The target is a ClbS/DfsB family four-helix bundle protein from Chloroflexota.

Target sequence: MQPNQPEYLPTKAELLERIAHGRAALEEMTGKLSDEQLTMPGKDGWTIQDHLVHLAAWESGIAALLRHESRWQAMGVQDLVRADDFDSINAKIRELHQQRTLQETRDYFRQAHLDLLAALNALSDADLLKPYTHYQPDAPRDDDANPILNWIVGNTFGHYEEHIEWISAWVGLK

Starting minibinder: MSKFEIAKKILKKYAKKSGATTDGNYWYFKRFLSSKNPTDEIARRASRWVLRMLERSGKTYLLTEEEIRELERFAQ

Backbone model:
């Protein structure tokens, strides 16, 4: 178990291992669910399908970012990002994908992850330490000191953990 | 509760309420505030980041007035 210290930065191999671990946990949980469970709205109106699309969209955005492309354009939310309003961004993502079938969602969820892994495979350990603004030069100044790896964590296993908790509570799998 | 635990608690509340849990700044500051030897500089930077995000979004209501005053004090 690695200590939680700010000077400790994982290698690419360690990062990939933690991503694979969190991804497997998420896929195991959702793979047990019926189509009815995946599409039934929860208390806030979101379905588990909506959560899968949400995770896929954010991973697709990070994959684009790592390729030096606009993450916000890749996610279809370029016109919202200047307001720094994550709730509006998330609502727009849900709206943009609302007509997807379950199979289209599964395909998107799988492909977004493969695109992320391909983008990560192109990076060195040193690339993980480069700031967000190295990948997105027009980003706000206060993002430029922090290594890109933190955005990778936040959009992979950090993000998976958050949604696993929601899904578990919704289906009573605690 | 230490200054760093307070700053981390407010940071986490902000991220959850705003939906900013995917933001790498959140993960960066959370890791450093959770370390064995957090620094006043990290608490200051984390506090400045949250205050700036609240100002840009116009969503100061996501935190209480007391929480905002704590962040302002740490941001000094």

All structures and outcomes here were computed by a structure prediction model, and none has been tested experimentally.

The first mutant changed the binder's Arg31 to Leu and Phe32 to Pro in helix 2, and loop residue Lys59 to Leu. It was predicted to impair binding severely. The original residues had, respectively, hydrogen-bonded to the target's Asn150, rested against Pro6 and formed a salt bridge with Asp85. The mutant could not be placed reliably. Proline may have disrupted the helix, but the three effects could not be separated.

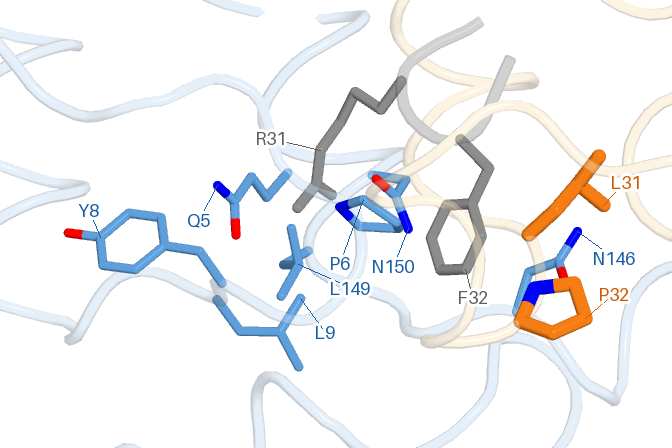
Arg31 to Leu and Phe32 to Pro, overlaid on the earlier pose near Pro6 and Asn150, with old side chains gray, new ones orange and target residues blue. In every panel, a dashed line is a polar contact in that particular model; the text counts only contacts that most of the models share.

Arg31 to Lys alone was predicted to bind much more weakly. Lysine only grazed the target's Pro6 and Glu7, and the hydrogen bond to Asn150 disappeared. Positive charge was apparently no substitute for arginine's longer reach and broad guanidinium group.

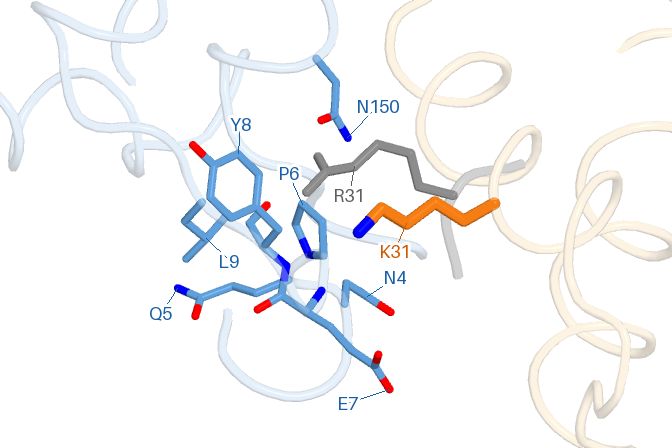
Arg31 to Lys, with the target's Pro6, Glu7 and Asn150.

Ala20 to Ile and Ser35 to Ile, both in loops, together with Phe32 to Ser, left predicted binding about the same. The isoleucines kept the existing contacts with the target's Phe86 and Pro6, while Ser32 lost hold of Pro6. The aromatic ring at 32 seemed dispensable in this combination, and the starting design stayed.

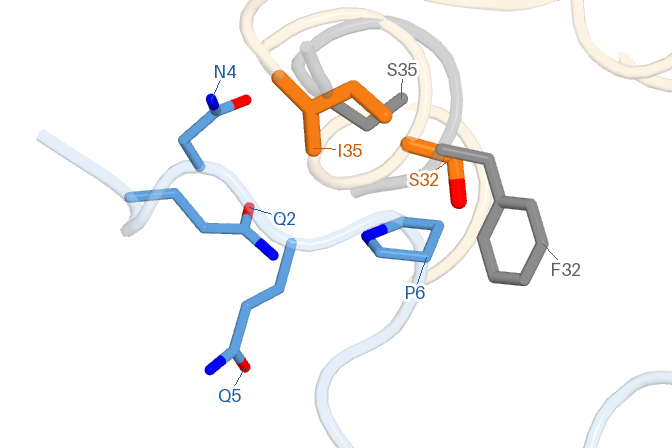
Ser35 to Ile and Phe32 to Ser, near the target's Gln5 and Pro6.

Ser57 to Thr, in helix 3, was predicted to improve binding. Serine had only skimmed the target's Ala83 and Asp84, whereas threonine settled against Asp85, and the binder's Met53 gained contact with Phe86. The extra methyl group probably gave a closer fit along this loop. This became the best design so far.

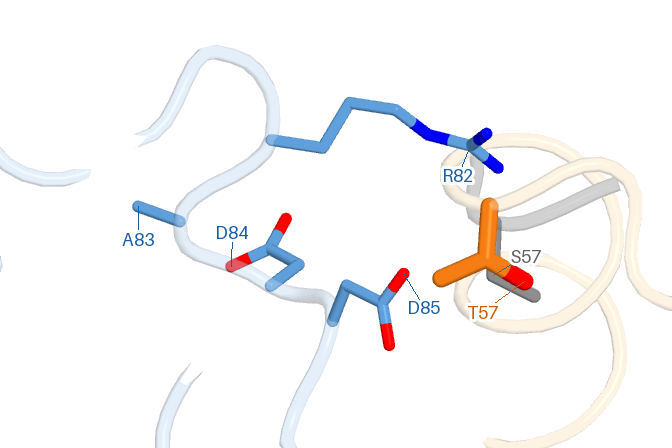
Ser57 to Thr, beside the target's Ala83, Asp84 and Asp85.

With Asn25 to Phe, in helix 2, predicted binding fell sharply. Asparagine had hydrogen-bonded to the target's Asn146 and leaned on Trp151, and the mutant had no dependable binding position. A phenyl ring cannot make that bond and may have been too large for the site.

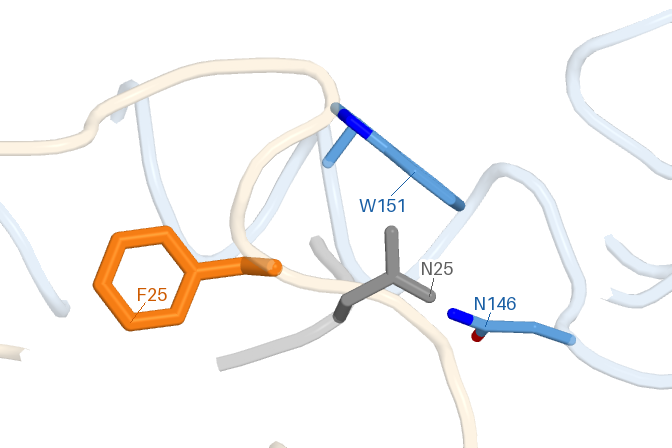
Asn25 to Phe, overlaid on the earlier pose beside the target's Asn146 and Trp151.

Phe32 to Lys was predicted to bind more tightly. The ring had lain against the target's Pro3 and Pro6; lysine instead formed a salt bridge with Glu7, as did the neighboring Arg31. This pairing of charges apparently outweighed a lost salt bridge between the binder's Arg45 and the target's Asp143. Lys32 joined Thr57 in the best design so far.

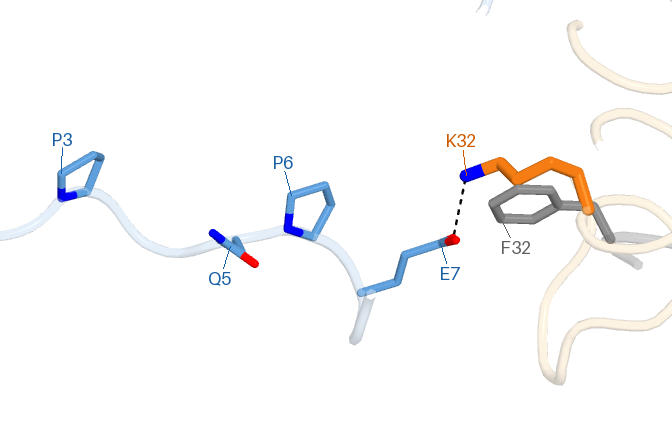
Phe32 to Lys, with the target's Pro3, Pro6 and Glu7.

Combining Thr22 to Phe, in the loop before helix 2, with Tyr28 to Lys and Arg31 to Asn was predicted to impair binding greatly. Phe22 retained threonine's contacts with the target's Trp58 and His159 and added Phe86. Lys28 gave up Pro147 and Asn150 for a salt bridge with Asp143, and Asn31 lost the bonds to Glu7 and Asn150. The helix 2 losses were a plausible cause, although no mutation was isolated.

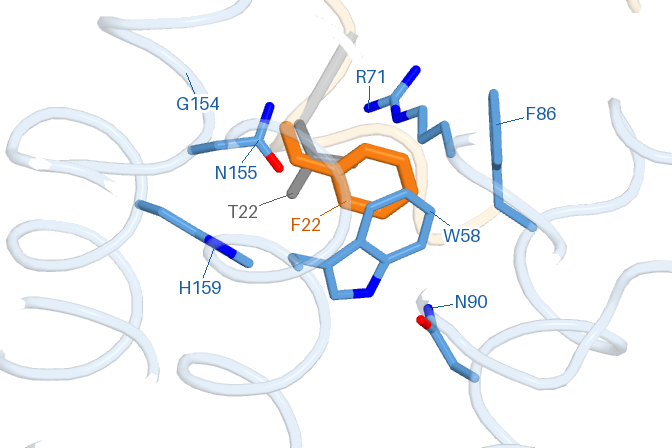
Thr22 to Phe, among the target's Trp58, Phe86, Asn155 and His159.

Weaker binding was predicted for Thr21 to Met, Arg31 to Thr and Arg56 to Glu together. In the loop, Met21 still touched the target's Glu162 but lost the hydrogen bond to it. Thr31 made neither of arginine's bonds. In helix 3, Glu56 gained a backbone hydrogen bond to the target's Arg82, but replaced a salt bridge to Asp84 with like charges close together. Any of these could have contributed.

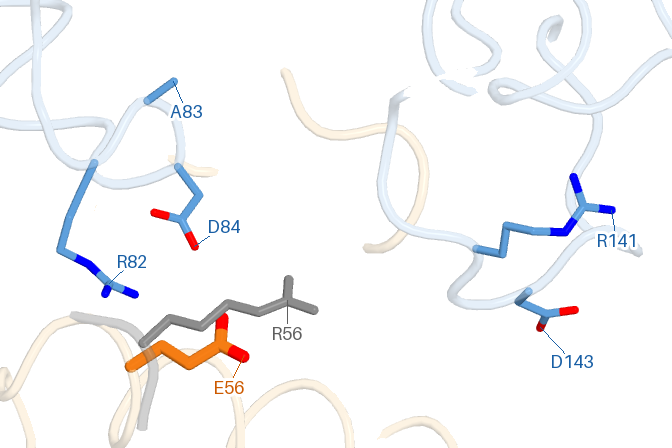
Arg56 to Glu, near the target's Arg82, Asp84 and Arg141.

Arg56 to Lys made little difference to predicted binding and was not kept. Arginine had paired with the target's Asp84 while sitting near the like-charged Arg141; lysine merely brushed Arg82. Losing an attraction and a repulsion together may have balanced out.

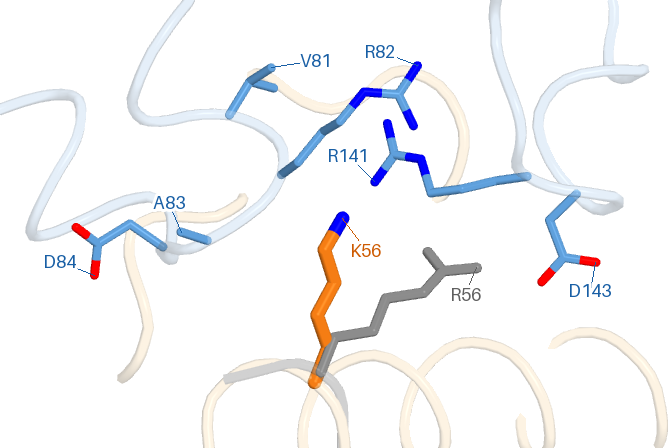
Arg56 to Lys, with the target's Arg82, Asp84 and Arg141.

A mutant carrying Thr22 to Tyr, Trp27 to His and Arg31 to Val was predicted to bind far more weakly. Tyr22 reached more of the target than threonine had and hydrogen-bonded to Asn90. In helix 2, however, His27 touched Asn150 in place of tryptophan's Val153, Gly154 and Gly158. Val31 made no lasting contact, and Lys32 lost its salt bridge to the target's Glu7. Extra contacts at one position did not rescue the combination.

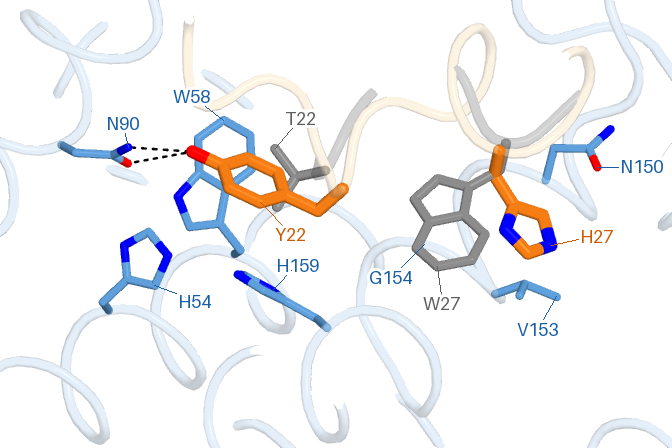
Thr22 to Tyr and Trp27 to His, with the target's Trp58, Asn90, Asn150, Val153 and Gly154.

Trp27 to Tyr by itself brought a large predicted loss of binding. Tyrosine reached the target's Asn150 and Val153 but no longer covered Gly154 and Gly158. Glycines leave a shallow patch on a helix, which tryptophan's broad double ring probably filled better than a single ring could.

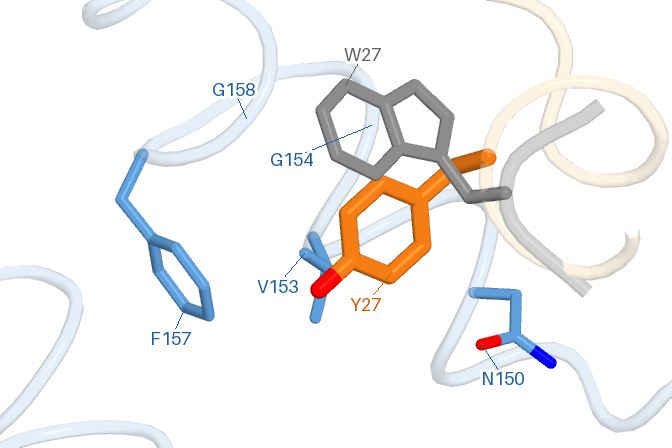
Trp27 to Tyr, against the target's Asn150, Val153, Gly154 and Gly158.

For Lys17 to Ile, in helix 1, predicted binding was essentially unchanged. Both side chains hardly reached the target's Asp87, suggesting a peripheral position, although the binder's Lys59 lost its salt bridge to that residue. The mutation was not carried forward.

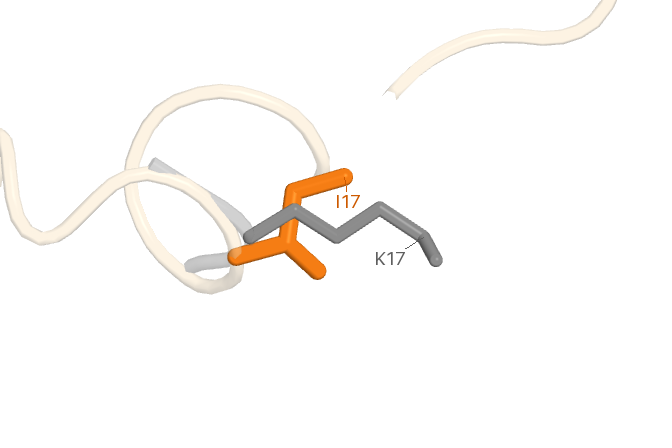
Lys17 to Ile, with no target residue close enough to be drawn.

Gly24 to Asp, in helix 2, was predicted to impair binding drastically. Glycine had sat just within reach of the target's Asn150 and Trp151, and with aspartate no reliable complex emerged. There was probably little room for a side chain, especially a charged one.

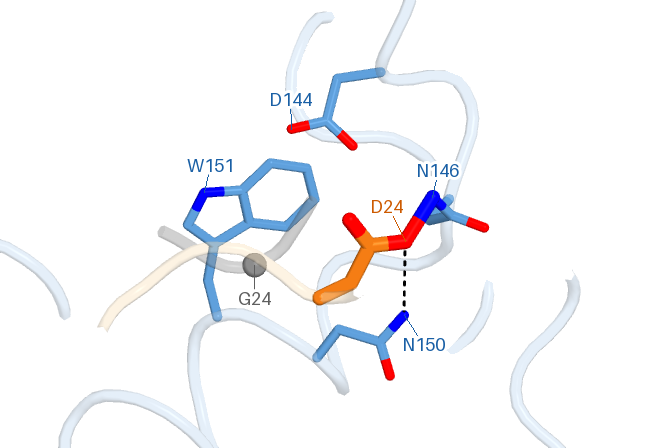
Gly24 to Asp, near the target's Asn146, Asn150 and Trp151.

Gly24 to Val was predicted to bind more weakly. Valine pressed against the target's Asn146, Asn150 and Trp151, but the binder shifted. Despite new bonds elsewhere, Thr21 lost its hydrogen bond to the target's Glu162, and Thr22 its backbone bond to Asn155. Both substitutions at 24 suggested that glycine allowed the helix to approach closely.

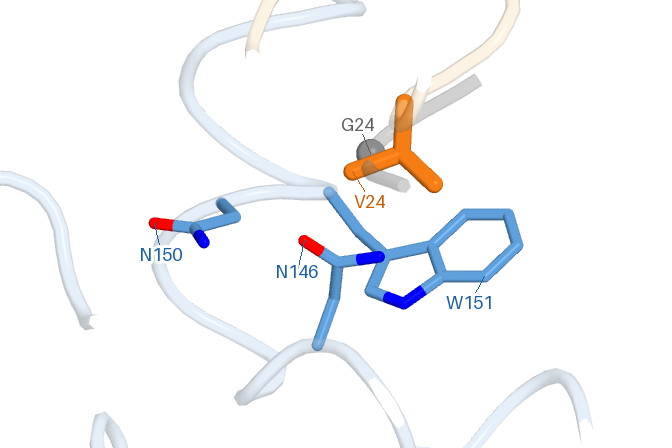
Gly24 to Val, against the target's Asn146, Asn150 and Trp151.

Tyr28 to Leu, Lys32 to Asn and Met53 to Leu together were predicted to bind about as well as the best design so far, which was retained. Leu28 kept the target's Asn146 but lost Pro147 and Asn150, Asn32 gave up the Glu7 salt bridge, and Leu53 kept Asp84 but lost Phe86. The binder's Gly24 gained a backbone hydrogen bond to Asn146, but the contacts did not readily explain why the losses cost so little.

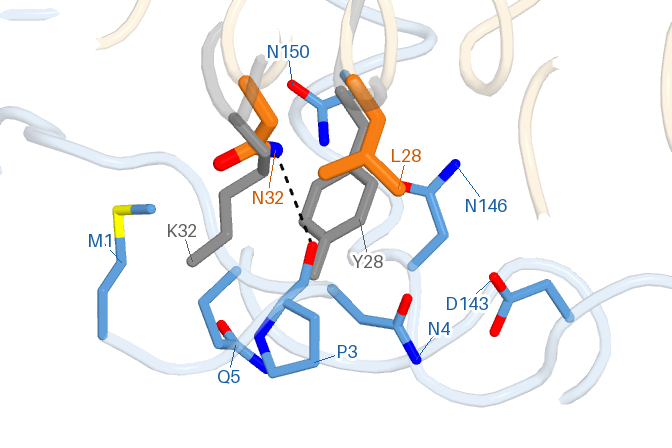
Tyr28 to Leu and Lys32 to Asn, near the target's Gln5, Asn146 and Asn150.

Thr22 to Val, Arg31 to Phe and Phe74 to Leu together were predicted to improve binding and were kept. Val22 preserved the contacts with the target's Trp58 and His159 and the backbone bond to Asn155, while adding Phe86. Phe31 exchanged arginine's polar bonds for contact with the target's Tyr8, and Trp27 gained Asn150. Position 74, in helix 4, had no steady contact before or after. Better nonpolar packing was a plausible explanation, but no single mutation could be credited.

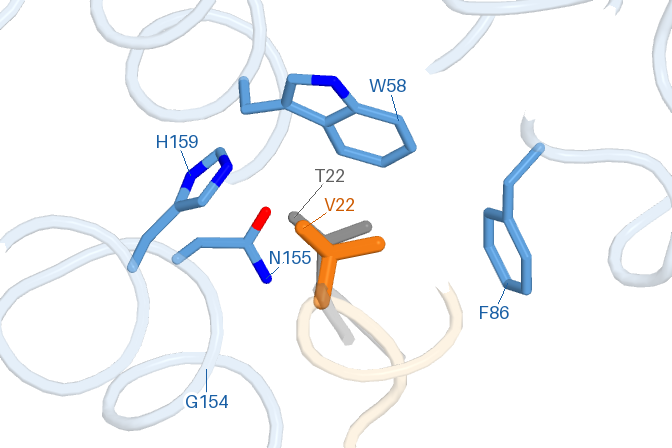
Thr22 to Val, among the target's Trp58, Phe86, Asn155 and His159.

That mutant was the best design overall, with a confidently modelled interface and much tighter predicted binding than the start. It carried Val22, Phe31, Lys32, Thr57 and Leu74.

Final sequence: MSKFEIAKKILKKYAKKSGATVDGNYWYFKFKLSSKNPTDEIARRASRWVLRMLERTGKTYLLTEEEIRELERLAQ

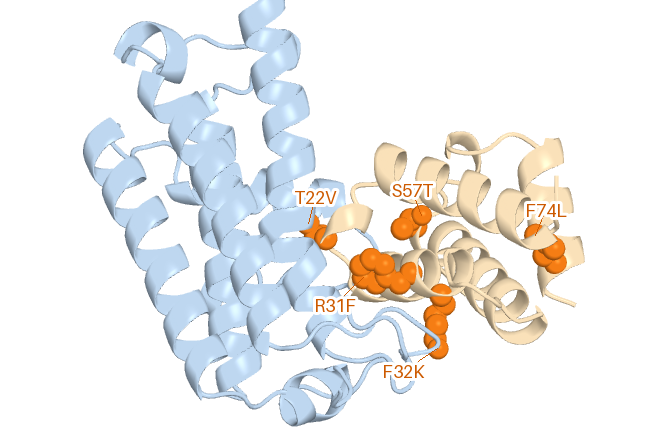
The final complex, with the target pale blue, the binder pale orange and side chains that differ from the start as orange spheres.

The predictions favored an interface centered on binder helix 2 and the preceding loop: glycine at 24 for close approach, asparagine at 25 to bond with the target's Asn146, and tryptophan at 27 over Val153, Gly154 and Gly158. At 22, a small branched side chain suited the site by the target's Trp58 and His159; aromatics there appeared only in combinations that fared poorly. Position 31 accommodated arginine bonding to the target's Asn150 or, alongside other mutations, phenylalanine against Tyr8.

Around this core, the predictions favored lysine at 32 facing the target's Glu7 and threonine at 57 against the Asp84–Asp85 loop. They disfavored adding a side chain at 24, a bulky ring at 25, a smaller ring at 27 and lysine at 31. Proline at 32 and an acidic residue at 56 were also suspect, though neither was tried alone.